# Substitutions in a nanobody against a cupin domain-containing protein

Our target is a cupin domain-containing protein: MVDDSSDWPWPQSLDAVTAAPDSHIVLMENEQVRVVEVVILPGEKEPMHTHRWPSVMLVDRAARIRYYDEDENVAFESPEREANETAERSPPETEWMEPEPPHAVENIDTIPYHALRVELKNG

Here is our starting nanobody, numbered sequentially along the chain: EVQLVESGGGLVQPGGSLRLSCAASGFTFSRSDYIHWVRRAPGKGEELVARIYLFGGKTYYADSVKGRFTISADISKNTAYLQMNSLRVEDTAVYYCARAFGFQQGSTSLSDYHHWGQGTLVTVSS

Every structure and every effect on binding here is a computer's prediction, not a measurement.

## Round 1: proline in place of Gly102

We begin in the nanobody's CDR3, where Gly102 just grazes the target's Glu95. With proline, the design is a far better predicted binder and becomes the incumbent, the one we build on. The contact stays as faint as before, so the benefit may come from stiffening the loop.

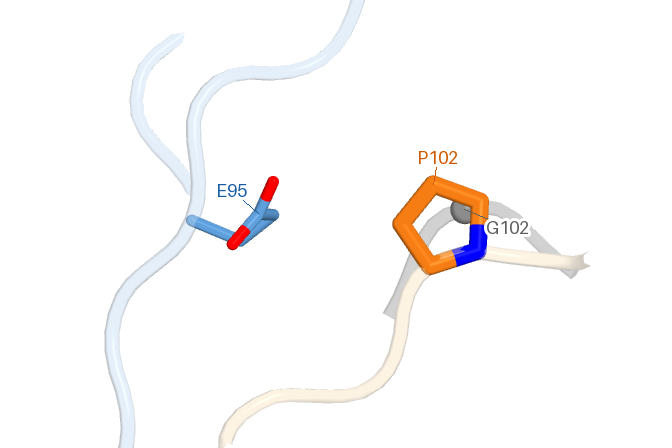
Proline (orange) in place of Gly102 (gray), with target Glu95 (blue). In every panel, a dashed line is a polar contact in that particular model; the text counts only contacts that most of the models share.

## Round 2: glutamate in place of Arg31, tryptophan in place of Leu54

In CDR1, Arg31 rests on the target's Trp10 and forms a salt bridge with its Glu70; CDR2's Leu54 has no consistent partner. The pair is expected to reduce affinity sharply, and the nanobody cannot be placed reliably. Glutamate may repel Glu70, though the bulky tryptophan could also be responsible.

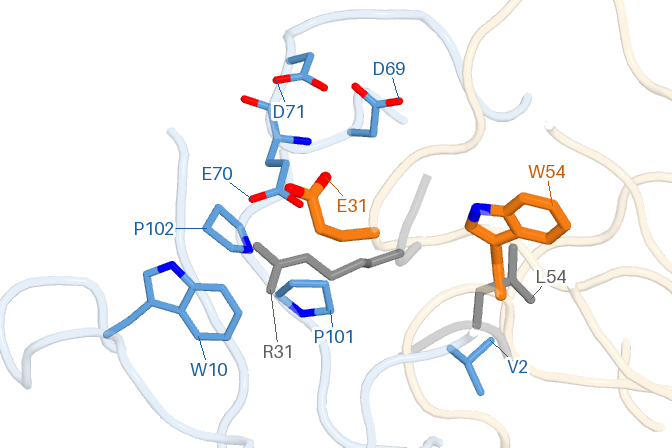
Glutamate and tryptophan in place of Arg31 and Leu54, overlaid on the earlier pose near target Trp10 and Glu70.

## Round 3: isoleucine in place of Leu54, lysine in place of Phe55

Unlike Leu54, its neighbor Phe55 nestles against the target's Trp8, Trp10 and Pro101. The calculation strongly disfavors this variant and finds no trustworthy binding mode. Those nonpolar rings probably suit phenylalanine better than a charged lysine, but we cannot separate the two substitutions.

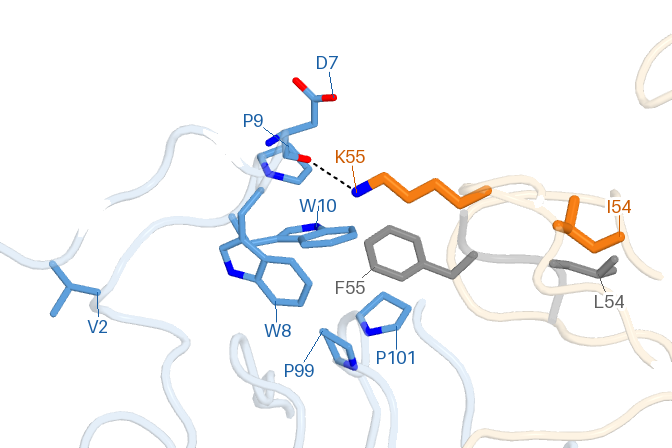
Isoleucine and lysine in place of Leu54 and Phe55, with target Trp8, Trp10 and Pro101.

## Round 4: leucine in place of His114

CDR3's His114 lies against the target's Phe76 and Glu77, hydrogen bonding to the latter's backbone. Leucine gives a poorer predicted binder. It keeps only the Phe76 contact, and losing the hydrogen bond is a plausible cost.

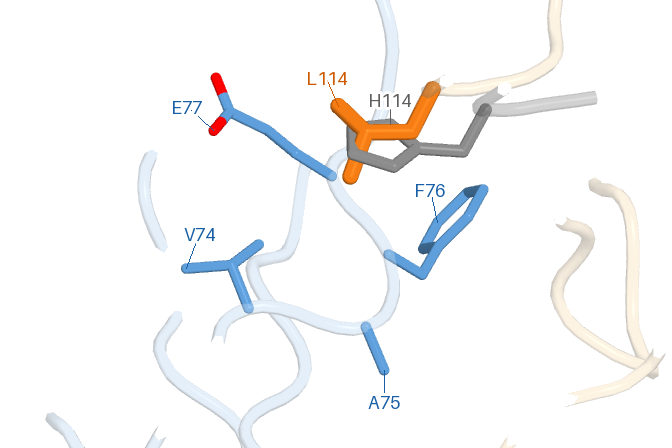
Leucine in place of His114, with target Phe76 and Glu77.

## Round 5: lysine in place of Arg31, aspartate in place of Gly56, proline in place of His114

Arg31 holds the target's Trp10 and Glu70, and His114 its Phe76 and Glu77, while CDR2's Gly56 makes no lasting contact. We get a much poorer predicted binder, of uncertain orientation. Disturbing two contact sites together may be too much.

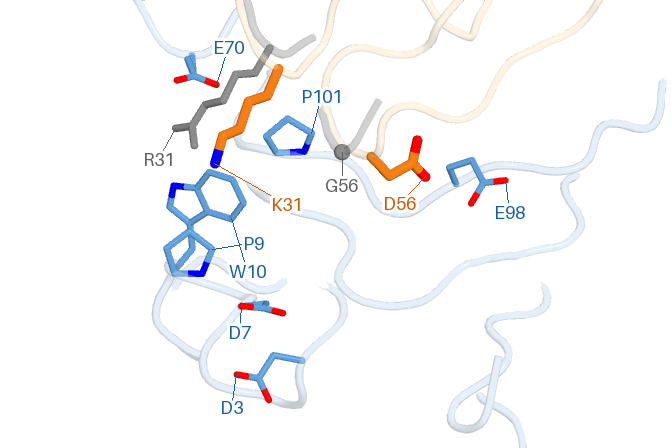
Lysine and aspartate in place of Arg31 and Gly56, with target Trp10, Glu70 and Glu98.

## Round 6: glycine in place of Phe103

In the incumbent, CDR3's Phe103 only brushes the target's Glu95. Predicted binding is essentially unchanged, so the incumbent stays. Glycine skims target Glu95 and Met97, and His114 loses its hydrogen bond. The aromatic ring seems dispensable here.

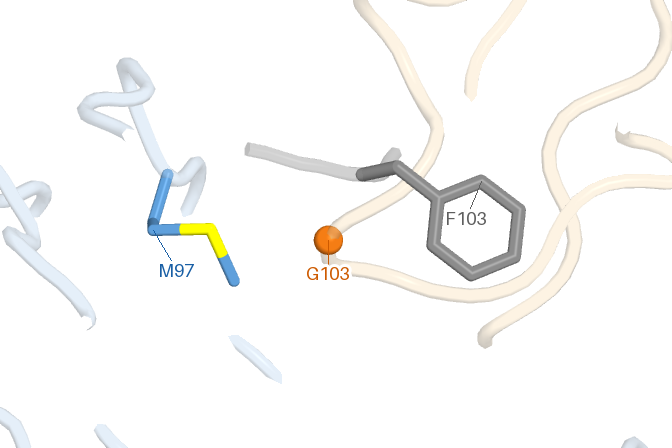
Glycine in place of Phe103 near target Met97, with the old binder overlaid on the new pose.

## Round 7: glycine in place of Phe103, proline in place of Gln105, leucine in place of His114

Now we combine three CDR3 substitutions. Phe103 grazes the target's Glu95, Gln105 has no regular partner, and His114 meets target Phe76 and Glu77. Together they are expected to enhance affinity, and we have a new incumbent.

Leu114 contacts both Phe76 and Glu77, while Gly103 and Pro105 lightly touch target Met97 and Glu95, respectively. Elsewhere, the nanobody's Ser32 reaches target Pro101 and its Arg99 forms a salt bridge with target Asp69, although its Asp33 also nears that negative charge. Notice that glycine alone is neutral and leucine alone is disfavored. Perhaps proline reshapes the loop so that they fit.

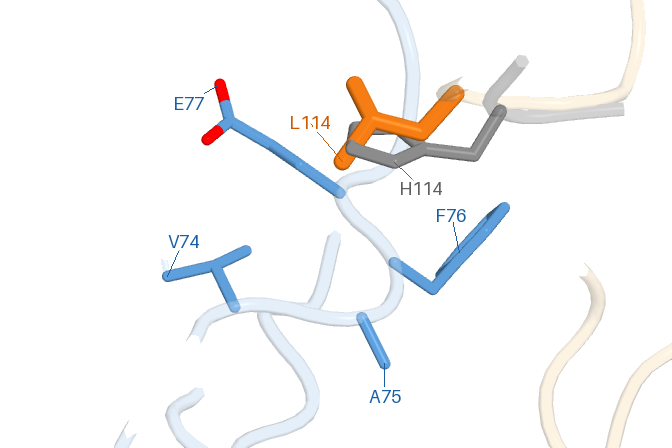
Leucine in place of His114, with target Val74, Phe76 and Glu77.

## Round 8: valine in place of Phe101, arginine in place of Ser109

Still in CDR3, Phe101 sits on the target's Ile65, Tyr67 and Phe76; Ser109 makes no stable contact. The calculation favors this pair, and both carry forward. Valine meets target Tyr67, Ala75 and Phe76, arginine finds no partner, and the nanobody's Lys58 stops resting against target Glu98. A compact side chain may fit these strands better, though this round does not isolate it.

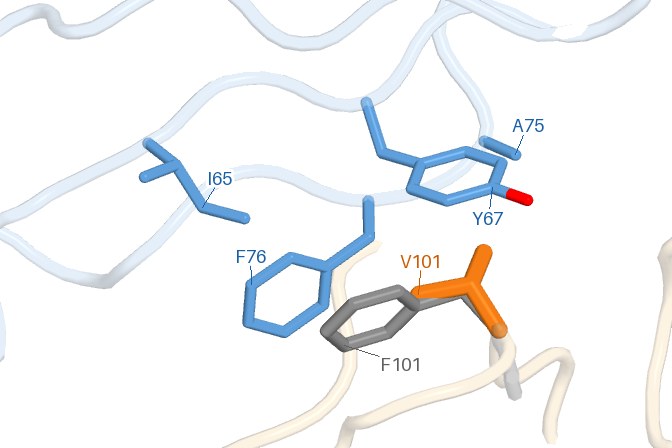
Valine in place of Phe101, with target Ile65, Tyr67, Ala75 and Phe76.

## Round 9: alanine in place of Lys58

CDR2's Lys58 forms a salt bridge with the target's Glu98. The alanine variant is expected to be a stronger binder and takes over as incumbent. Alanine tucks against Glu98, and the nanobody's Pro105 gains target Ile65 and Phe76. Exposed salt bridges often contribute little, and a shorter side chain may let the nanobody settle better.

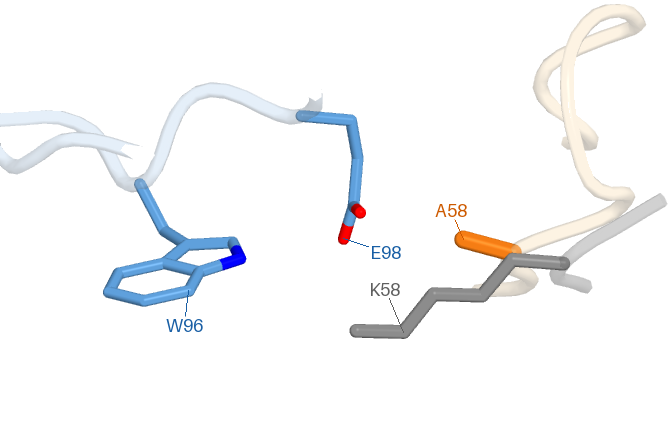
Alanine in place of Lys58, with target Trp96 and Glu98.

## Round 10: glutamine in place of Arg99, tyrosine in place of Gln104 and Leu114

In CDR3, Arg99 pairs with the target's Asp69 and touches its Ala75. Gln104 leans on target Phe76, and Leu114 on target Val74, Phe76 and Glu77. Predicted affinity falls steeply.

The nanobody shifts. Tyr104 reaches target Met57, Ile65, Tyr67, Val105 and Tyr113, but Gln99 and Tyr114 disengage. The new patch apparently cannot repay the lost anchors.

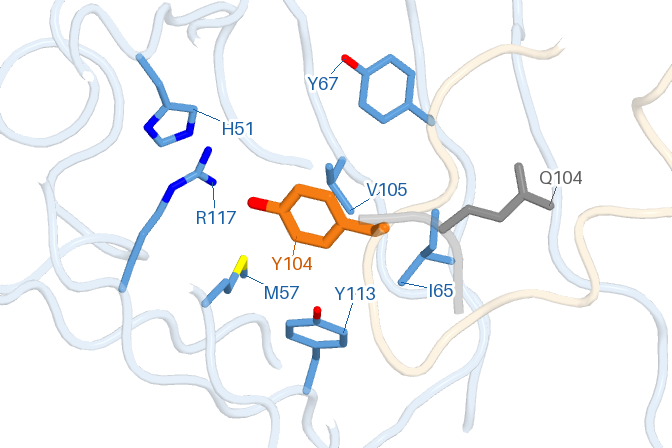
Tyrosine in place of Gln104, with target Met57, Ile65, Tyr67, Val105 and Tyr113.

## Round 11: arginine in place of Ser32, methionine in place of Phe55, phenylalanine in place of Gly106

CDR1's Ser32 touches the target's Pro101, Phe55 covers its Trp8, Trp10, Pro99 and Pro101, and CDR3's Gly106 has no settled contact. This variant is expected to be a much weaker binder, and its placement is unresolved. Crowding or the loss of Phe55's ring could explain that.

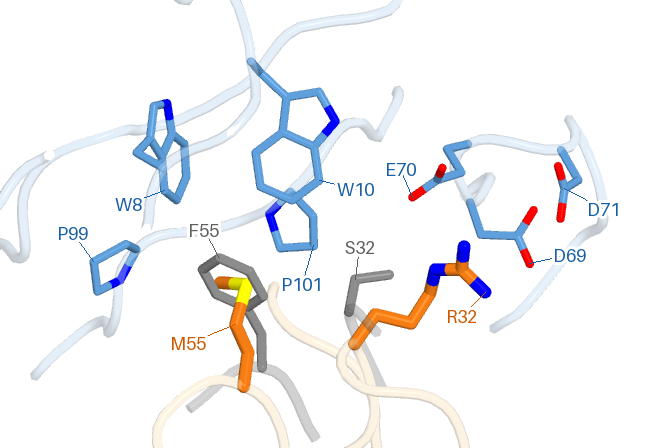
Arginine and methionine in place of Ser32 and Phe55, with target Trp8, Trp10 and Pro101.

## Round 12: phenylalanine in place of Val101

Val101 contacts the target's Tyr67, Ala75 and Phe76. Restoring phenylalanine is expected to reduce affinity. The ring trades Ala75 for target Ile65, while the nanobody's Pro105 loses Ile65 and Phe76. Valine probably leaves room for that proline.

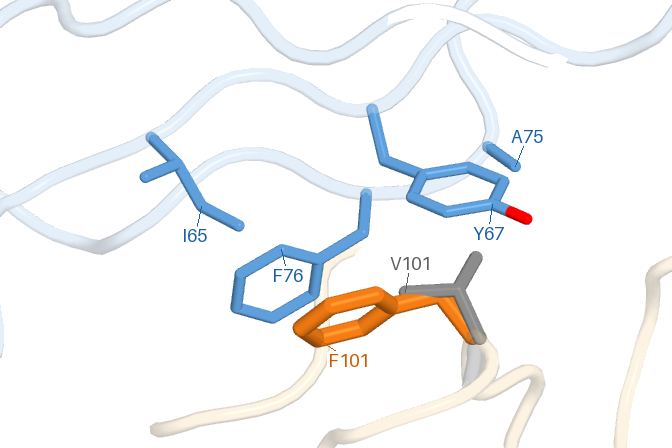
Phenylalanine in place of Val101, with target Ile65, Tyr67, Ala75 and Phe76.

## Round 13: phenylalanine in place of Leu114

Leu114 lies along the target's Val74, Phe76 and Glu77. Phenylalanine is disfavored by the calculation. It adds target Ala75, but the nanobody's Arg99 loses its salt bridge and Pro105 leaves Phe76. The extra bulk seems to unsettle other contacts.

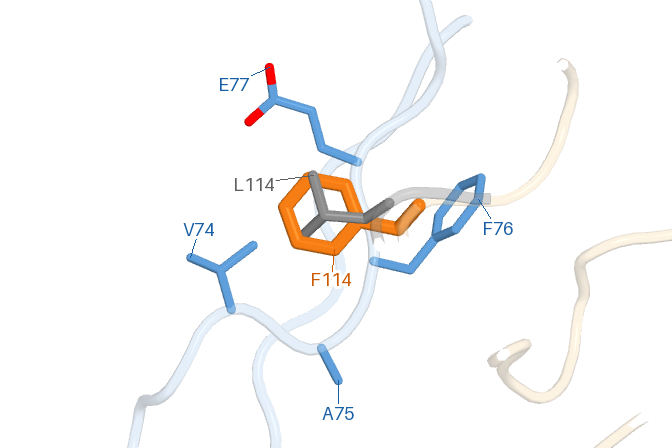
Phenylalanine in place of Leu114, with target Val74 through Glu77.

## Round 14: alanine in place of Ser30

CDR1's Ser30 rests against the target's Asp69. Expected affinity is about the same, and we keep serine. Alanine preserves that contact, suggesting the hydroxyl matters little, though the nanobody's Pro105 loses target Ile65.

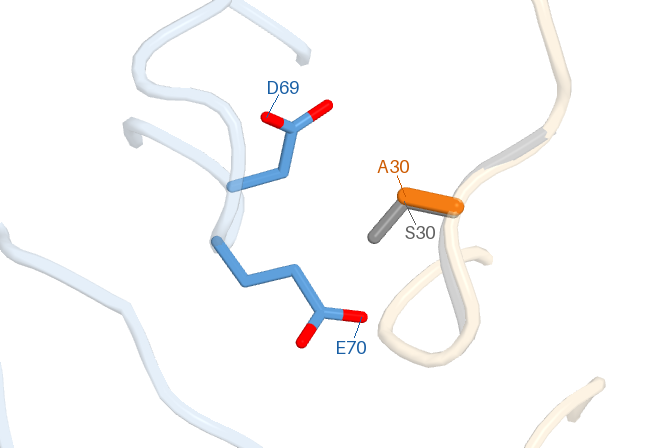
Alanine in place of Ser30, with target Asp69 and Glu70.

## Round 15: asparagine in place of Arg99, isoleucine in place of Val101

Arg99 engages the target's Asp69 and Ala75, and Val101 its Tyr67, Ala75 and Phe76. The result is a far poorer predicted binder. Isoleucine keeps valine's partners, but asparagine scarcely reaches Ala75, and the nanobody moves. The missing salt bridge is a likely cause, though isoleucine's bulk may contribute.

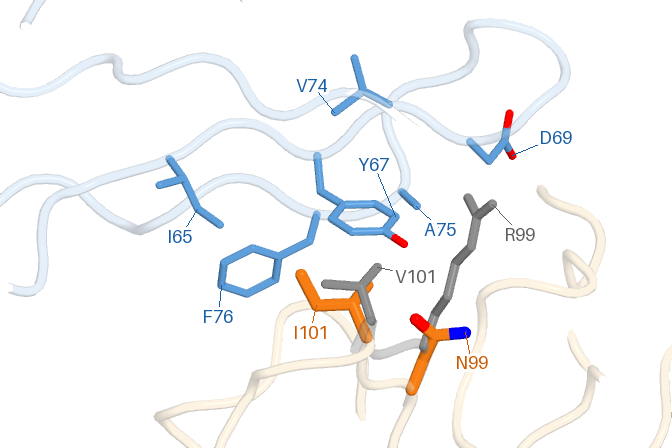
Asparagine and isoleucine in place of Arg99 and Val101, with target Tyr67, Asp69, Ala75 and Phe76.

## Round 16: phenylalanine in place of Val101 and Leu114, tyrosine in place of Gln104

All three nanobody residues gather around the target's Phe76. These substitutions are expected to reduce affinity greatly, and no dependable complex emerges. Each phenylalanine is disfavored alone, so three rings plausibly overcrowd the surface.

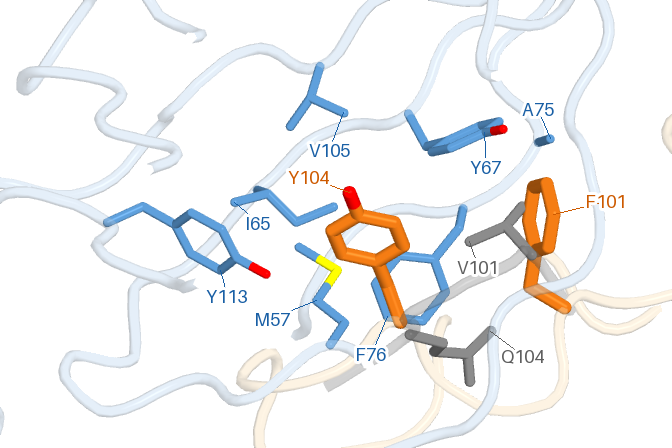
Phenylalanine and tyrosine in place of Val101 and Gln104, with target Ile65, Tyr67 and Phe76.

## Round 17: lysine in place of Ser32

Ser32 sits against the target's Pro101. The calculation heavily disfavors lysine and leaves us no reliable contacts to read. Arginine here also belongs to a strongly disfavored variant, so space may be tight.

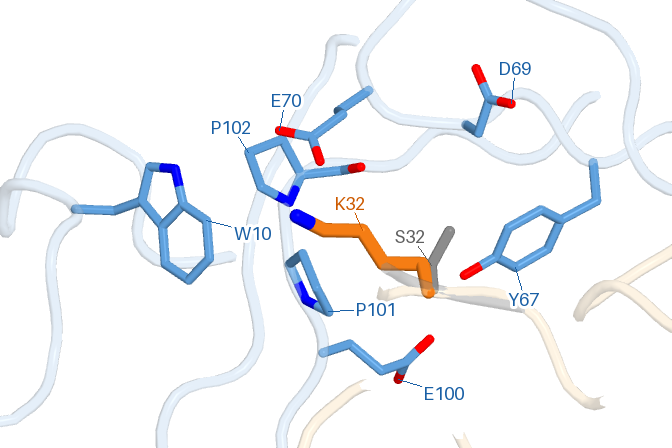
Lysine in place of Ser32, overlaid on the earlier pose near target Asp69, Glu70 and Pro101.

## What this target wants

Our best design is the incumbent from round 9, a far better predicted binder than the start. It carries Ala58, Val101, Pro102, Gly103, Pro105, Arg109 and Leu114.

Here is its sequence: EVQLVESGGGLVQPGGSLRLSCAASGFTFSRSDYIHWVRRAPGKGEELVARIYLFGGATYYADSVKGRFTISADISKNTAYLQMNSLRVEDTAVYYCARAVPGQPGSTRLSDYLHWGQGTLVTVSS

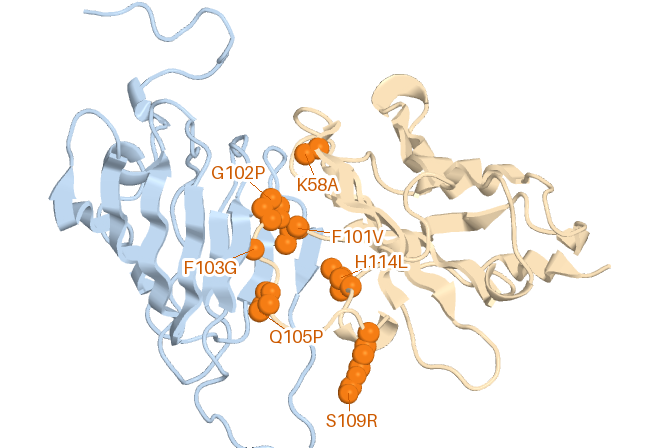
The final complex, with the target pale blue, the nanobody pale orange and substituted side chains as orange spheres.

So what do the predictions favor? Against the target's loops, they favor keeping aromatic Phe55 on the tryptophans and prolines, and Arg31 and Arg99 opposite target Glu70 and Asp69, although none of the three is tested alone. The nanobody's Tyr53, never varied, hydrogen bonds to the backbone of target Pro99. Small side chains suit nanobody positions 32 and 58.

Around the target's Phe76, they favor modest nonpolar side chains: Val101, Pro105 and, in that company, Leu114. Proline is strongly favored at nanobody position 102, where it ends up against target Tyr67 and Glu100.

They argue against phenylalanine at 101 or 114, a long basic side chain at 32, and gaining new contacts at the expense of the existing anchors.